Worked Problems in Antibody Recognition of a HicB-like Antitoxin

A single tryptophan sits on the helix at the centre of this site, a broad aromatic surface among smaller neighbours. The target is the HicB-like antitoxin domain-containing protein from Deinococci, and the binder is an antibody Fv with a heavy chain (HC) and a light chain (LC). All structures and binding outcomes here are computed estimates, and only experiments could confirm them.

Target sequence: MEKTTPQTIEHLLTLPYKIELYPEPEGGFTALHPELSGCMTQGETVEETLQMLQEAKEIWLETALEMGLQIPEPDSVKPKSRKQG

Starting antibody, the first template: VH: EVQLVESGPALVKPTQTLTLTCSFSGFKLEVSFLAESWIRQPPGKALEWLALISEFGKSTYITYSSSLKTRLTISKDTSKSQVVLTMTNMDPVDTATYYCARAFIDEDEGSVPLYLWGRGTLVTVSS VL: QPVLTQPPSASGTPGQRVTISCSGSSSNIEDYVVSWYQQVPGTAPKLLIYGNNNRASGVPDRFSGSKSATSASLAISGLQSEDEADYYCAASDDSLGDAVVFGGGTKLTVL

A model of the two together, with the target as the first chain:
């Protein structure tokens, strides 16, 4: 396995993207990966919401690869950087 | 592979309501970073954005063209893999190719790139 | 008048550099990123540039985007005959409820 920057879905899915989980006032939970803009889900239980987040991450990364979008590295692997267009 | 296919009538009479359907394949999960949008283009003229819809959990976010919003309704039915646009009171000036497109939303940068487009469907409003 | 203003036409010869401008305002280009679309006649538009300066998948590196204040620019270096197309800029606009707005389009002719 290359250790530099392989942009394959298999490699990206191994990266330690941060998870944030929030209880909602109306019930249920929201979970997200803050490094992956907009990659979030909402479910009724913690387990359901985290499972949905895993699926959402796969969709996010596959779509980004299809577009040729620059995919950010997790904050835990690199110092936080500001993405400017 | 995800594809977008527009369907609807090729010919509409003035004052009628146009209904367009965008059929898509792919994901069953509603995700907040994908949205569907409608754009039109009159023959030989510029692109005009019409509407965008995204869904997150039980919430729906919809944005319409400010000049056309009283005539437009957009809805999405994920179980049918469809997005539907209706436009009331059609007029000959509304003759255009109507496109369905998908956006990858990046809220941190205020980005709504339309990265995937259908082939479009020509709608003619008779005179 | 389109919310985003583009020249209606541009031209160049093969190998030259051509730029296409997109003028907006504080309600759109200043605060939001710009996307660019290429439309070959008779076909649907395709995404060319997103996030001001990032190329979409499959877009040659001779295409580049930039933004300064309320204006954006698409540059095409090493112009080729296949670049003959219509080009549109787009951005969100907060004065219009965060609606997407397109420029009026630029017809690029390769001489």
């Amino acid at each position: 396995m290359e250790k530099t920057t392989p942009q394959t879905i298999e490699h990206l899915l191994t990266l330690p993207y941060k998870i944030e989980l929030y209880p909602e006032p109306e019930g249920g939970f929201t979970a997200l990966h803050p490094e992956l803009s907009g990659c979030m889900t909402q479910g009724e239980t913690v387990e359901e919401t985290l499972q949905m987040l895993q699926e959402a991450k796969e969709i996010w990364l596959e779509t980004a690869l299809e577009m040729g979008l620059q995919i950010p590295e997790p904050d835990s692997v690199k110092p936080k950087s500001r993405k400017q267009g | 592979e995800v594809q977008l296919v527009e369907s609807g009538p090729a010919l509409v009479k003035p004052t009628q309501t146009l209904t367009l359907t965008c059929s898509f394949s792919g994901f069953k999960l509603e995700v907040s970073f994908l949205a569907e949008s409608w754009i039109r283009q009159p023959p030989g003229k510029a692109l005009e954005w019409l509407a965008l819809i995204s869904e997150f959990g039980k919430s729906t976010y919809i944005t319409y063209s400010s000049s056309l919003k009283t005539r437009l309704t957009i809805s999405k039915d994920t179980s049918k893999s469809q997005v539907v646009l209706t436009m009331t009171n059609m007029d000959p000036v509304d003759t255009a190719t109507y496109y369905c497109a998908r956006a990858f939303i990046d809220e941190d940068e205020g980005s709504v790139p339309l990265y995937l487009w259908g082939r479009g469907t020509l709608v003619t409003v008779s005179s | 008048q389109p919310v985003l203003t583009q020249p209606p036409s541009a031209s160049g010869t093969p190998g030259q550099r051509v730029t296409i401008s997109c003028s907006g305002s504080s309600s759109n280009i200043e605060d939001y990123v710009v996307s660019w679309y290429q439309q070959v006649p008779g076909t649907a538009p395709k995404l060319l540039i997103y996030g001001n300066n990032n190329r979409a998948s499959g877009v040659p590196d001779r295409f580049s985007g930039s933004k300064s204040a309320t204006s954006a620019s698409l540059a095409i270096s090493g112009l080729q005959s296949e670049d003959e197309a219509d080009y549109y800029c787009a951005a969100s606009d907060d004065s219009l409820g965060d609606a997407v707005v397109f420029g009026g389009g630029t017809k690029l002719t390769v001489l």

Residues are numbered sequentially along each chain. The tryptophan is target Trp60. Its helix also presents Glu55, Ala56, Ile59, Thr63, Glu66 and Met67, flanked by a strand (Met40 to Gln42) and two loops (Ser37 to Cys39, Gly68 to Gln70). In the starting model, HC Phe33 and HC Phe104 both lie against Trp60, while LC Tyr50 and LC Ser57 cover the helix end and the loop after it. Each mutant below is compared with the template, the best design so far.

1. Q: Is binding to the target preserved, improved, or reduced following HC p.Leu116Arg with LC p.Asp94Ser?
A: Improved, by a large predicted margin; both edits enter the template. HC 116 is in CDR-H3, where Leu116 has no steady target contact. Arg116 forms a salt bridge with target Glu66. LC 94, in CDR-L3, has no steady contact before or after. The new charge pairing probably contributes, but the edits were made together, so their shares are unknown.

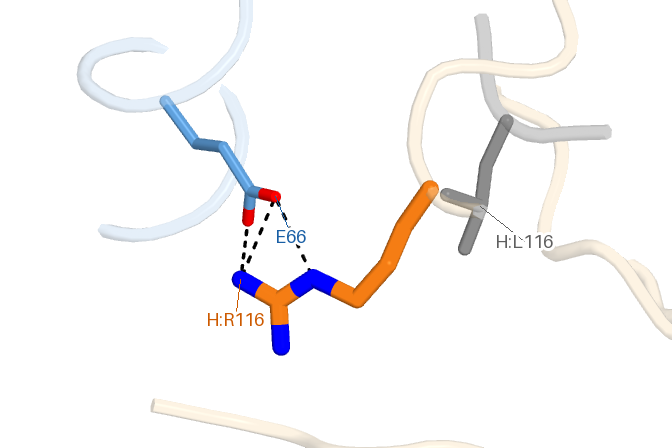
Close-up of HC p.Leu116Arg with target Glu66, the old side chain in gray, the new one in orange and the target residue in blue. Only one of the repeated predictions is pictured each time, with dashes for its possible hydrogen bonds; some don't hold up in repeat predictions, and the text doesn't count them.

2. Q: What's the likely effect of HC p.Phe104Leu with HC p.Glu107Met?
A: Likely a large loss in binding, so the template stands. Both positions are in CDR-H3. Phe104 lies against target Trp60, Met67 and Leu69; Leu104 keeps only Met67. Residue 107 has no steady contact either way. Leucine is smaller and lacks an aromatic ring, which may explain the lost contacts, though the pair of edits leaves the cause unproven.

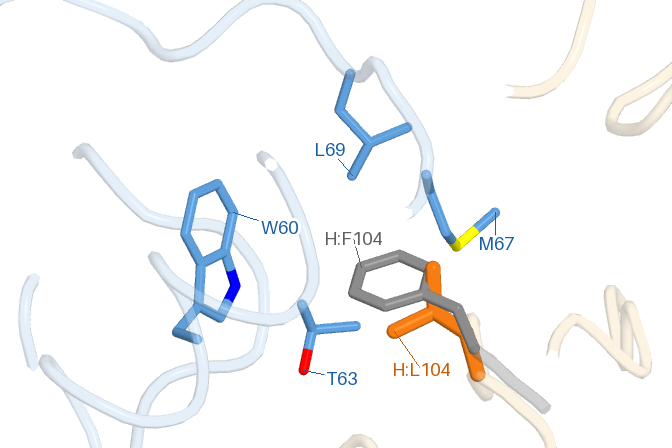
Close-up of HC p.Phe104Leu with target Trp60, Thr63, Met67 and Leu69.

3. Q: Does combining HC p.Lys28Tyr, HC p.Leu29Val and LC p.Tyr50Trp help or hurt?
A: It hurts, by prediction, and none of the three is kept. In CDR-H1, Lys28 only grazes target Glu55, and Tyr28 has no steady contact. Leu29 touches Met52, Glu55 and Ala56, whereas the shorter Val29 keeps only Glu55. In the light-chain framework, Tyr50 bonds to the backbone of Gly68; Trp50 bonds to that of Met67 instead and loses its contact with Gly68. HC Tyr115 gains a hydrogen bond to Thr63, yet the total is worse. Lost reach at HC 29 may matter, but no single edit can be blamed.

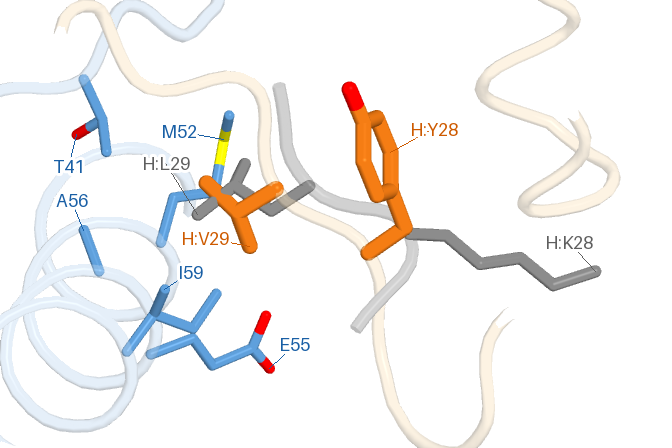
Close-up of HC p.Leu29Val and HC p.Lys28Tyr with target Thr41, Met52, Glu55, Ala56 and Ile59.

4. Q: Is the HC p.Pro113Leu variant predicted to be the better binder here?
A: Yes, predicted better, and Leu113 joins the template. This CDR-H3 residue rests against target Met67 both before and after. Leucine's flexible, greasy side chain may suit methionine better than proline's ring. LC Tyr50 also gains a hydrogen bond to the backbone of Gln70. As the only edit, it earns the credit.

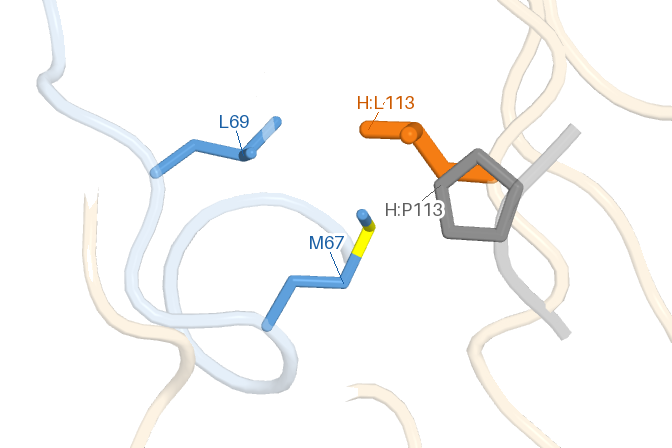
Close-up of HC p.Pro113Leu with target Met67 and Leu69.

5. Q: Is HC p.Asp106Gly likely to strengthen binding?
A: No, probably neutral, and the template keeps Asp106. This CDR-H3 aspartate hydrogen-bonds to target Ser37. Glycine has no side chain to do so, and the bond from neighbouring HC Asp108 to Ser37 disappears too. HC Glu107 now rests against Ser37. The prediction suggests that these polar contacts at the site's edge add little overall.

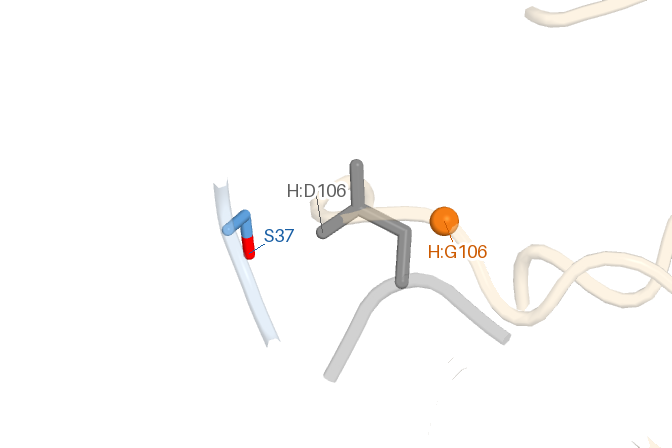
Close-up of HC p.Asp106Gly with target Ser37.

6. Q: Is binding to the target preserved, improved, or reduced following HC p.Phe33Tyr?
A: Reduced, in the prediction; Phe33 stays. In CDR-H1, Phe33 lies against target Cys39, Ile59 and Trp60. Tyr33 keeps all three, adds Gly38, and hydrogen-bonds to the backbone of Ala56 and Trp60. The contact list looks richer, so it does not explain the loss. More hydrogen bonds need not mean better predicted binding.

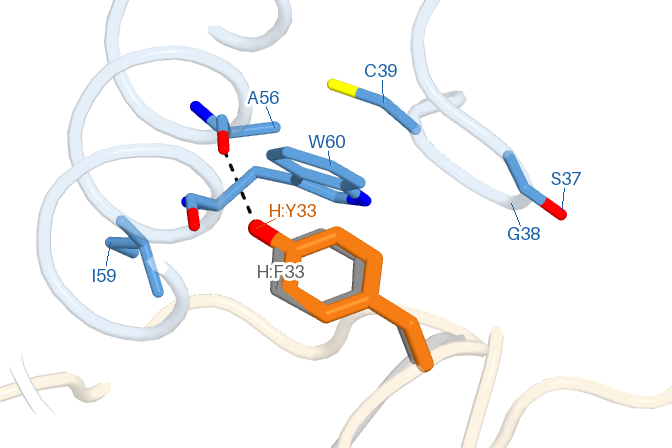
Close-up of HC p.Phe33Tyr with target Ser37, Gly38, Cys39, Ala56, Ile59 and Trp60.

7. Q: What's the likely effect of HC p.Ser32Lys, HC p.Leu34Val and HC p.Leu113Val together?
A: Likely a large loss in binding; the template is unchanged. In CDR-H1, Ser32 hydrogen-bonds to the backbone of target Gly38, while Lys32 merely brushes Gly38 and Met40. Residue 34 is marginal in both forms, losing a faint touch on Ile59. In CDR-H3, Val113 still meets Met67. LC Tyr50 gives up its bond to Gln70. A long, charged lysine may fit poorly where a small serine bonded, but the three effects cannot be separated.

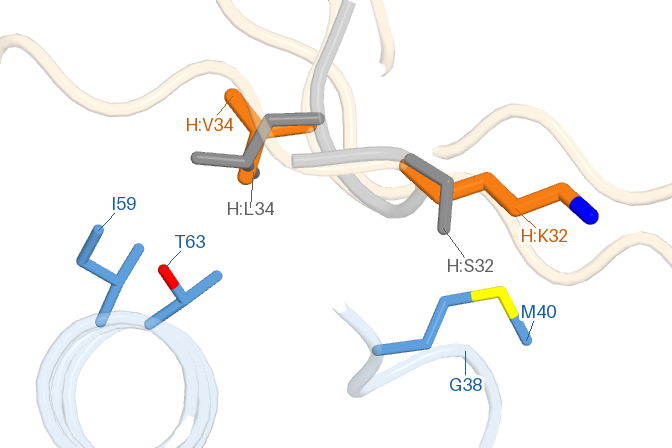
Close-up of HC p.Ser32Lys and HC p.Leu34Val with target Gly38, Met40, Ile59 and Thr63.

8. Q: Does combining HC p.Leu114Phe, LC p.Asn54Gly and LC p.Ser57Leu help or hurt?
A: It helps, by prediction, and all three edits enter the template. HC 114, in CDR-H3, has no steady contact in either form. In CDR-L2, Asn54 only skims target Gln70, and Gly54 loses even that. LC Leu57 keeps the backbone-to-backbone hydrogen bond with Met67 and its contact there, and adds Glu66 and Gly68. The larger nonpolar side chain is a plausible source of the gain, though it was not tested alone.

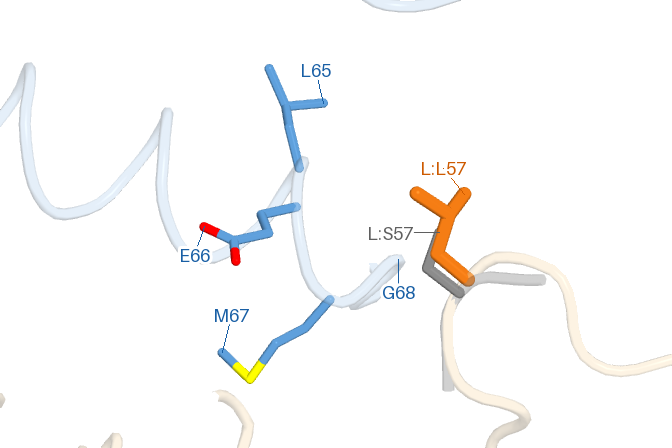
Close-up of LC p.Ser57Leu with target Leu65, Glu66, Met67 and Gly68.

9. Q: Is the HC p.Arg116His variant predicted to be the better binder here?
A: No, predicted comparable, so Arg116 remains. Arginine touches target Glu66 and forms a salt bridge with it. Histidine still touches Glu66 and replaces the salt bridge with a hydrogen bond. A polar partner for the glutamate may be enough at this CDR-H3 position.

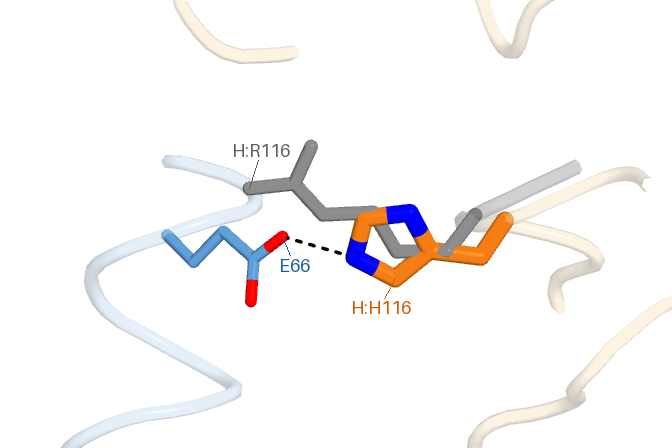
Close-up of HC p.Arg116His with target Glu66.

10. Q: Is the pair HC p.Phe33Ala and HC p.Phe56Trp likely to strengthen binding?
A: No, it probably weakens it, and the template stands. In CDR-H1, Ala33 loses Cys39, Ile59 and Trp60 on the target, keeping only Gly38 contacts, including a backbone-to-backbone hydrogen bond. In CDR-H2, Trp56 holds Met40 and Gln42 but drops Thr41. New contacts from HC Ser32 to Met40 and from the HC Lys58 backbone to Gln42 do not rescue the prediction. Losing the large ring at 33 is a likely contributor, not a proven one.

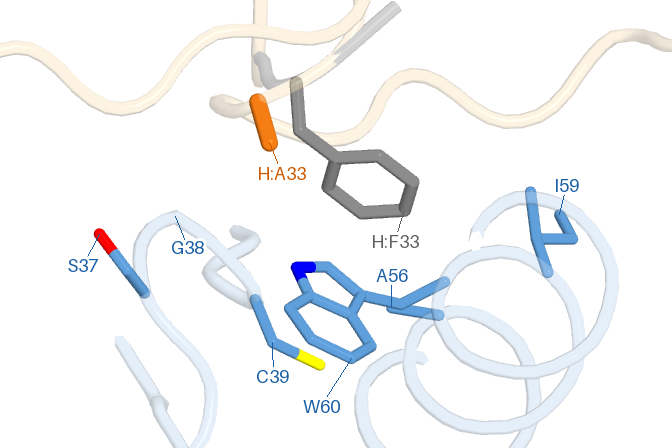
Close-up of HC p.Phe33Ala with target Ser37, Gly38, Cys39, Ala56, Ile59 and Trp60.

11. Q: Is binding to the target preserved, improved, or reduced following HC p.Val31Met, HC p.Phe104Tyr and HC p.Arg116Phe?
A: Reduced, by a large predicted margin; nothing is carried forward. In CDR-H1, Met31 adds Ile59 to Val31's contact with Ala56. In CDR-H3, Tyr104 keeps target Met67 and Leu69 but loses Trp60 and Thr63, and Phe116 only grazes Glu66 where Arg116 made a salt bridge. An uncharged ring cannot replace that charge pairing, a likely part of the loss, but the edits are confounded.

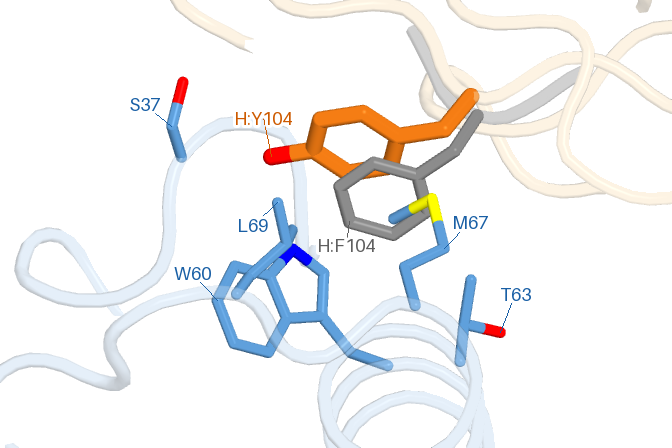
Close-up of HC p.Phe104Tyr with target Ser37, Trp60, Thr63, Met67 and Leu69.

12. Q: What's the likely effect of HC p.Leu29Phe?
A: Likely no real change, and Leu29 is retained. Leu29, in CDR-H1, touches target Glu55, Ala56 and Ile59. Phe29 keeps the first two and exchanges Ile59 for Met52. One nonpolar contact replaces another, which fits the level prediction.

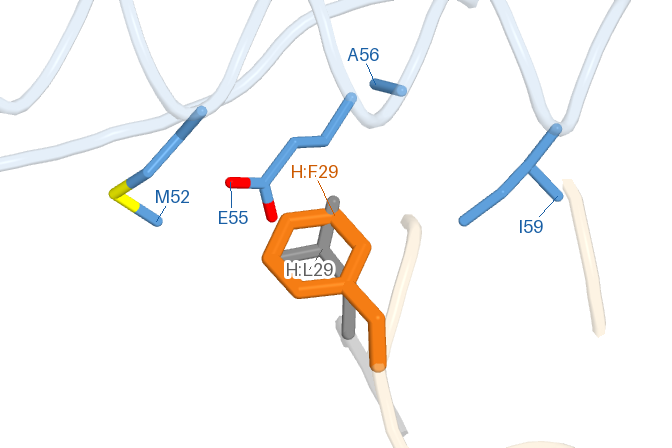
Close-up of HC p.Leu29Phe with target Met52, Glu55, Ala56 and Ile59.

13. Q: Does pairing HC p.Phe104Tyr with LC p.Tyr50Asp help or hurt?
A: It hurts, by prediction, so both original residues stay. Tyr104 again holds target Met67 and Leu69 without Trp60 or Thr63. LC Tyr50 bonds to the backbone of Gly68 and Gln70 and rests against Leu69; Asp50 loses both bonds and only skims Leu69. The short, charged aspartate lacks tyrosine's ring, a probable handicap beside leucine. The two losses cannot be weighed separately.

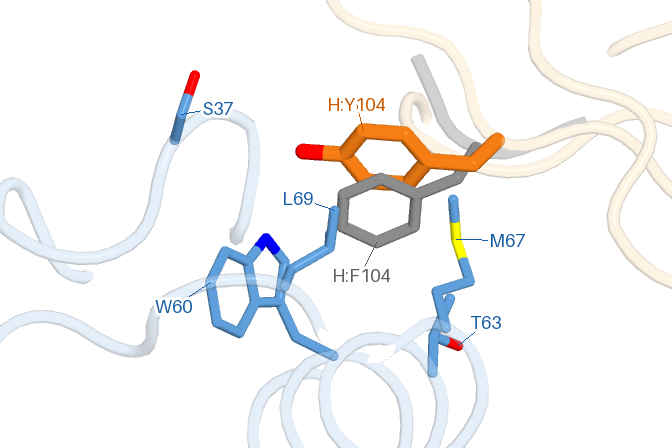
Close-up of HC p.Phe104Tyr with target Ser37, Trp60, Thr63, Met67 and Leu69.

14. Q: Is the variant with HC p.Leu113Pro, HC p.Arg116Leu and LC p.Leu57Ser predicted to be the better binder here?
A: No, predicted far worse, and the template holds. Each edit restores the starting residue. Pro113 still meets target Met67. Leu116 loses the salt bridge and scarcely reaches Glu66. LC Ser57 keeps its backbone bond to Met67 but loses its side-chain contacts with Glu66, Met67 and Gly68. The loss of charge pairing and nonpolar cover probably matters, in unknown proportions.

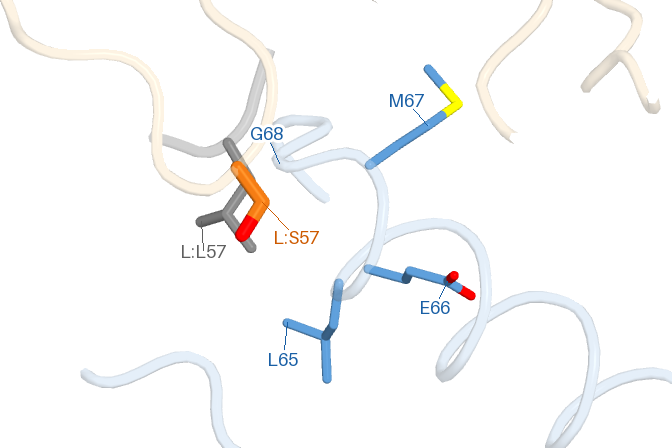
Close-up of LC p.Leu57Ser with target Leu65, Glu66, Met67 and Gly68.

15. Q: Is the set HC p.Phe27Leu, HC p.Leu29Met and HC p.Phe33Trp likely to strengthen binding?
A: No, it probably weakens it; the CDR-H1 residues of the template remain. Leu27 loses Phe27's contact with target Ile59. Met29 trades Ala56 for Met52. Trp33 keeps Cys39, Ile59 and Trp60 and adds Gly38 and Ala56. More contact at 33 does not bring a better prediction, and the contacts do not show which edit is responsible.

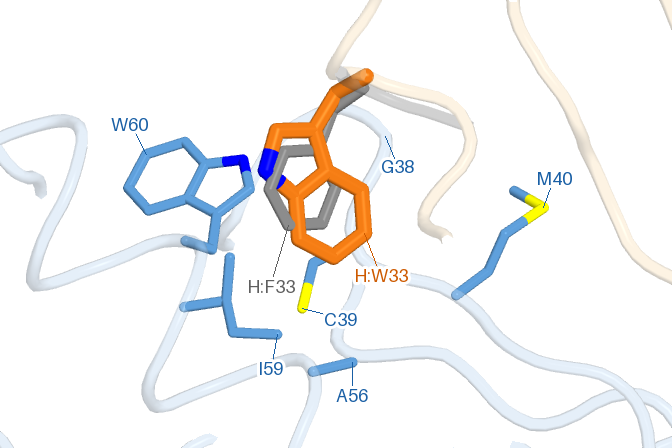
Close-up of HC p.Phe33Trp with target Gly38, Cys39, Met40, Ala56, Ile59 and Trp60.

16. Q: Is binding to the target preserved, improved, or reduced following HC p.Phe56Asn?
A: Preserved, in the prediction; the template keeps Phe56. This CDR-H2 phenylalanine lies across target Met40, Thr41 and Gln42, and the smaller, polar Asn56 has no steady contact with any of them. The result suggests that this strand contact contributes little to the predicted binding, however substantial it looks.

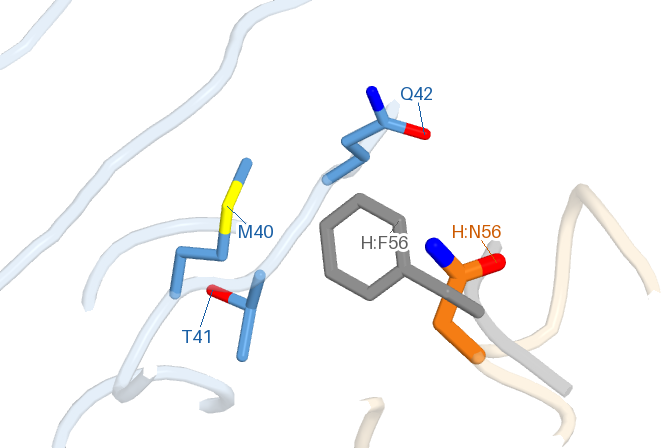
Close-up of HC p.Phe56Asn with target Met40, Thr41 and Gln42.

17. Q: What's the likely effect of HC p.Phe27Trp?
A: Likely no real change, and Phe27 stays. At this CDR-H1 position, Trp27 keeps the contact with target Ile59 and adds Glu62, while HC Val31 also reaches Ile59. The extra contacts bring no predicted advantage; a large aromatic residue already serves here.

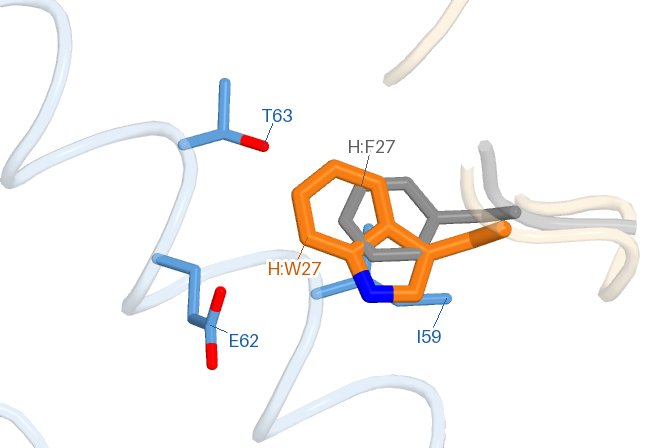
Close-up of HC p.Phe27Trp with target Ile59, Glu62 and Thr63.

The overall best is the template formed in problem 8. It carries HC p.Pro113Leu, HC p.Leu114Phe, HC p.Leu116Arg, LC p.Asn54Gly, LC p.Ser57Leu and LC p.Asp94Ser, and is predicted to bind far better than the starting antibody.

Final antibody: VH: EVQLVESGPALVKPTQTLTLTCSFSGFKLEVSFLAESWIRQPPGKALEWLALISEFGKSTYITYSSSLKTRLTISKDTSKSQVVLTMTNMDPVDTATYYCARAFIDEDEGSVLFYRWGRGTLVTVSS VL: QPVLTQPPSASGTPGQRVTISCSGSSSNIEDYVVSWYQQVPGTAPKLLIYGNNGRALGVPDRFSGSKSATSASLAISGLQSEDEADYYCAASDSSLGDAVVFGGGTKLTVL

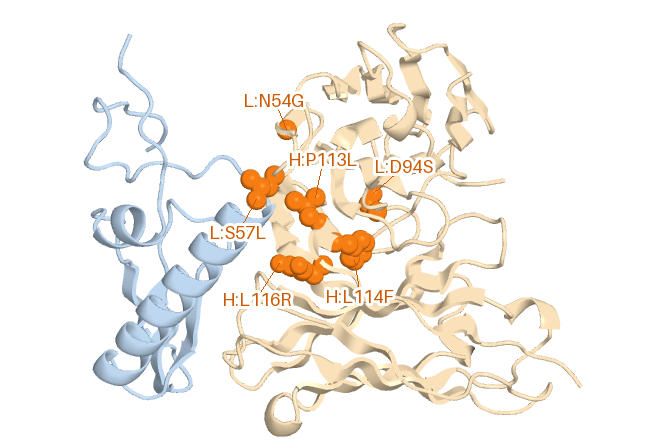
The whole final complex, with the target in pale blue, the binder in pale orange and the side chains that differ from the start as orange spheres.

What this target wants from a binder

The predictions favor a nonpolar, aromatic centre with a polar partner at its edge. HC 33 should stay phenylalanine: tyrosine alone is predicted worse, and alanine and tryptophan also lose in combinations. HC Phe104 is best kept against target Trp60, since leucine and tyrosine both lose that contact in weaker mutants, though always alongside other edits.

Near target Glu66, HC 116 favors arginine, with histidine comparable; leucine and phenylalanine appear only in losing combinations. Beside Met67, leucine at HC 113 is favored over proline. Leucine at LC 57 and tyrosine at LC 50 look useful for covering the helix end and following loop, but neither was isolated.

HC 27, 29, 56 and 106 tolerate at least one substitution each, so they are weaker places to seek gains. The predictions advise against giving up the Trp60 contact, leaving Glu66 without a polar partner, or judging an edit by its number of contacts alone. Lysine at HC 32 also deserves caution, although its effect was never separated from its companions'.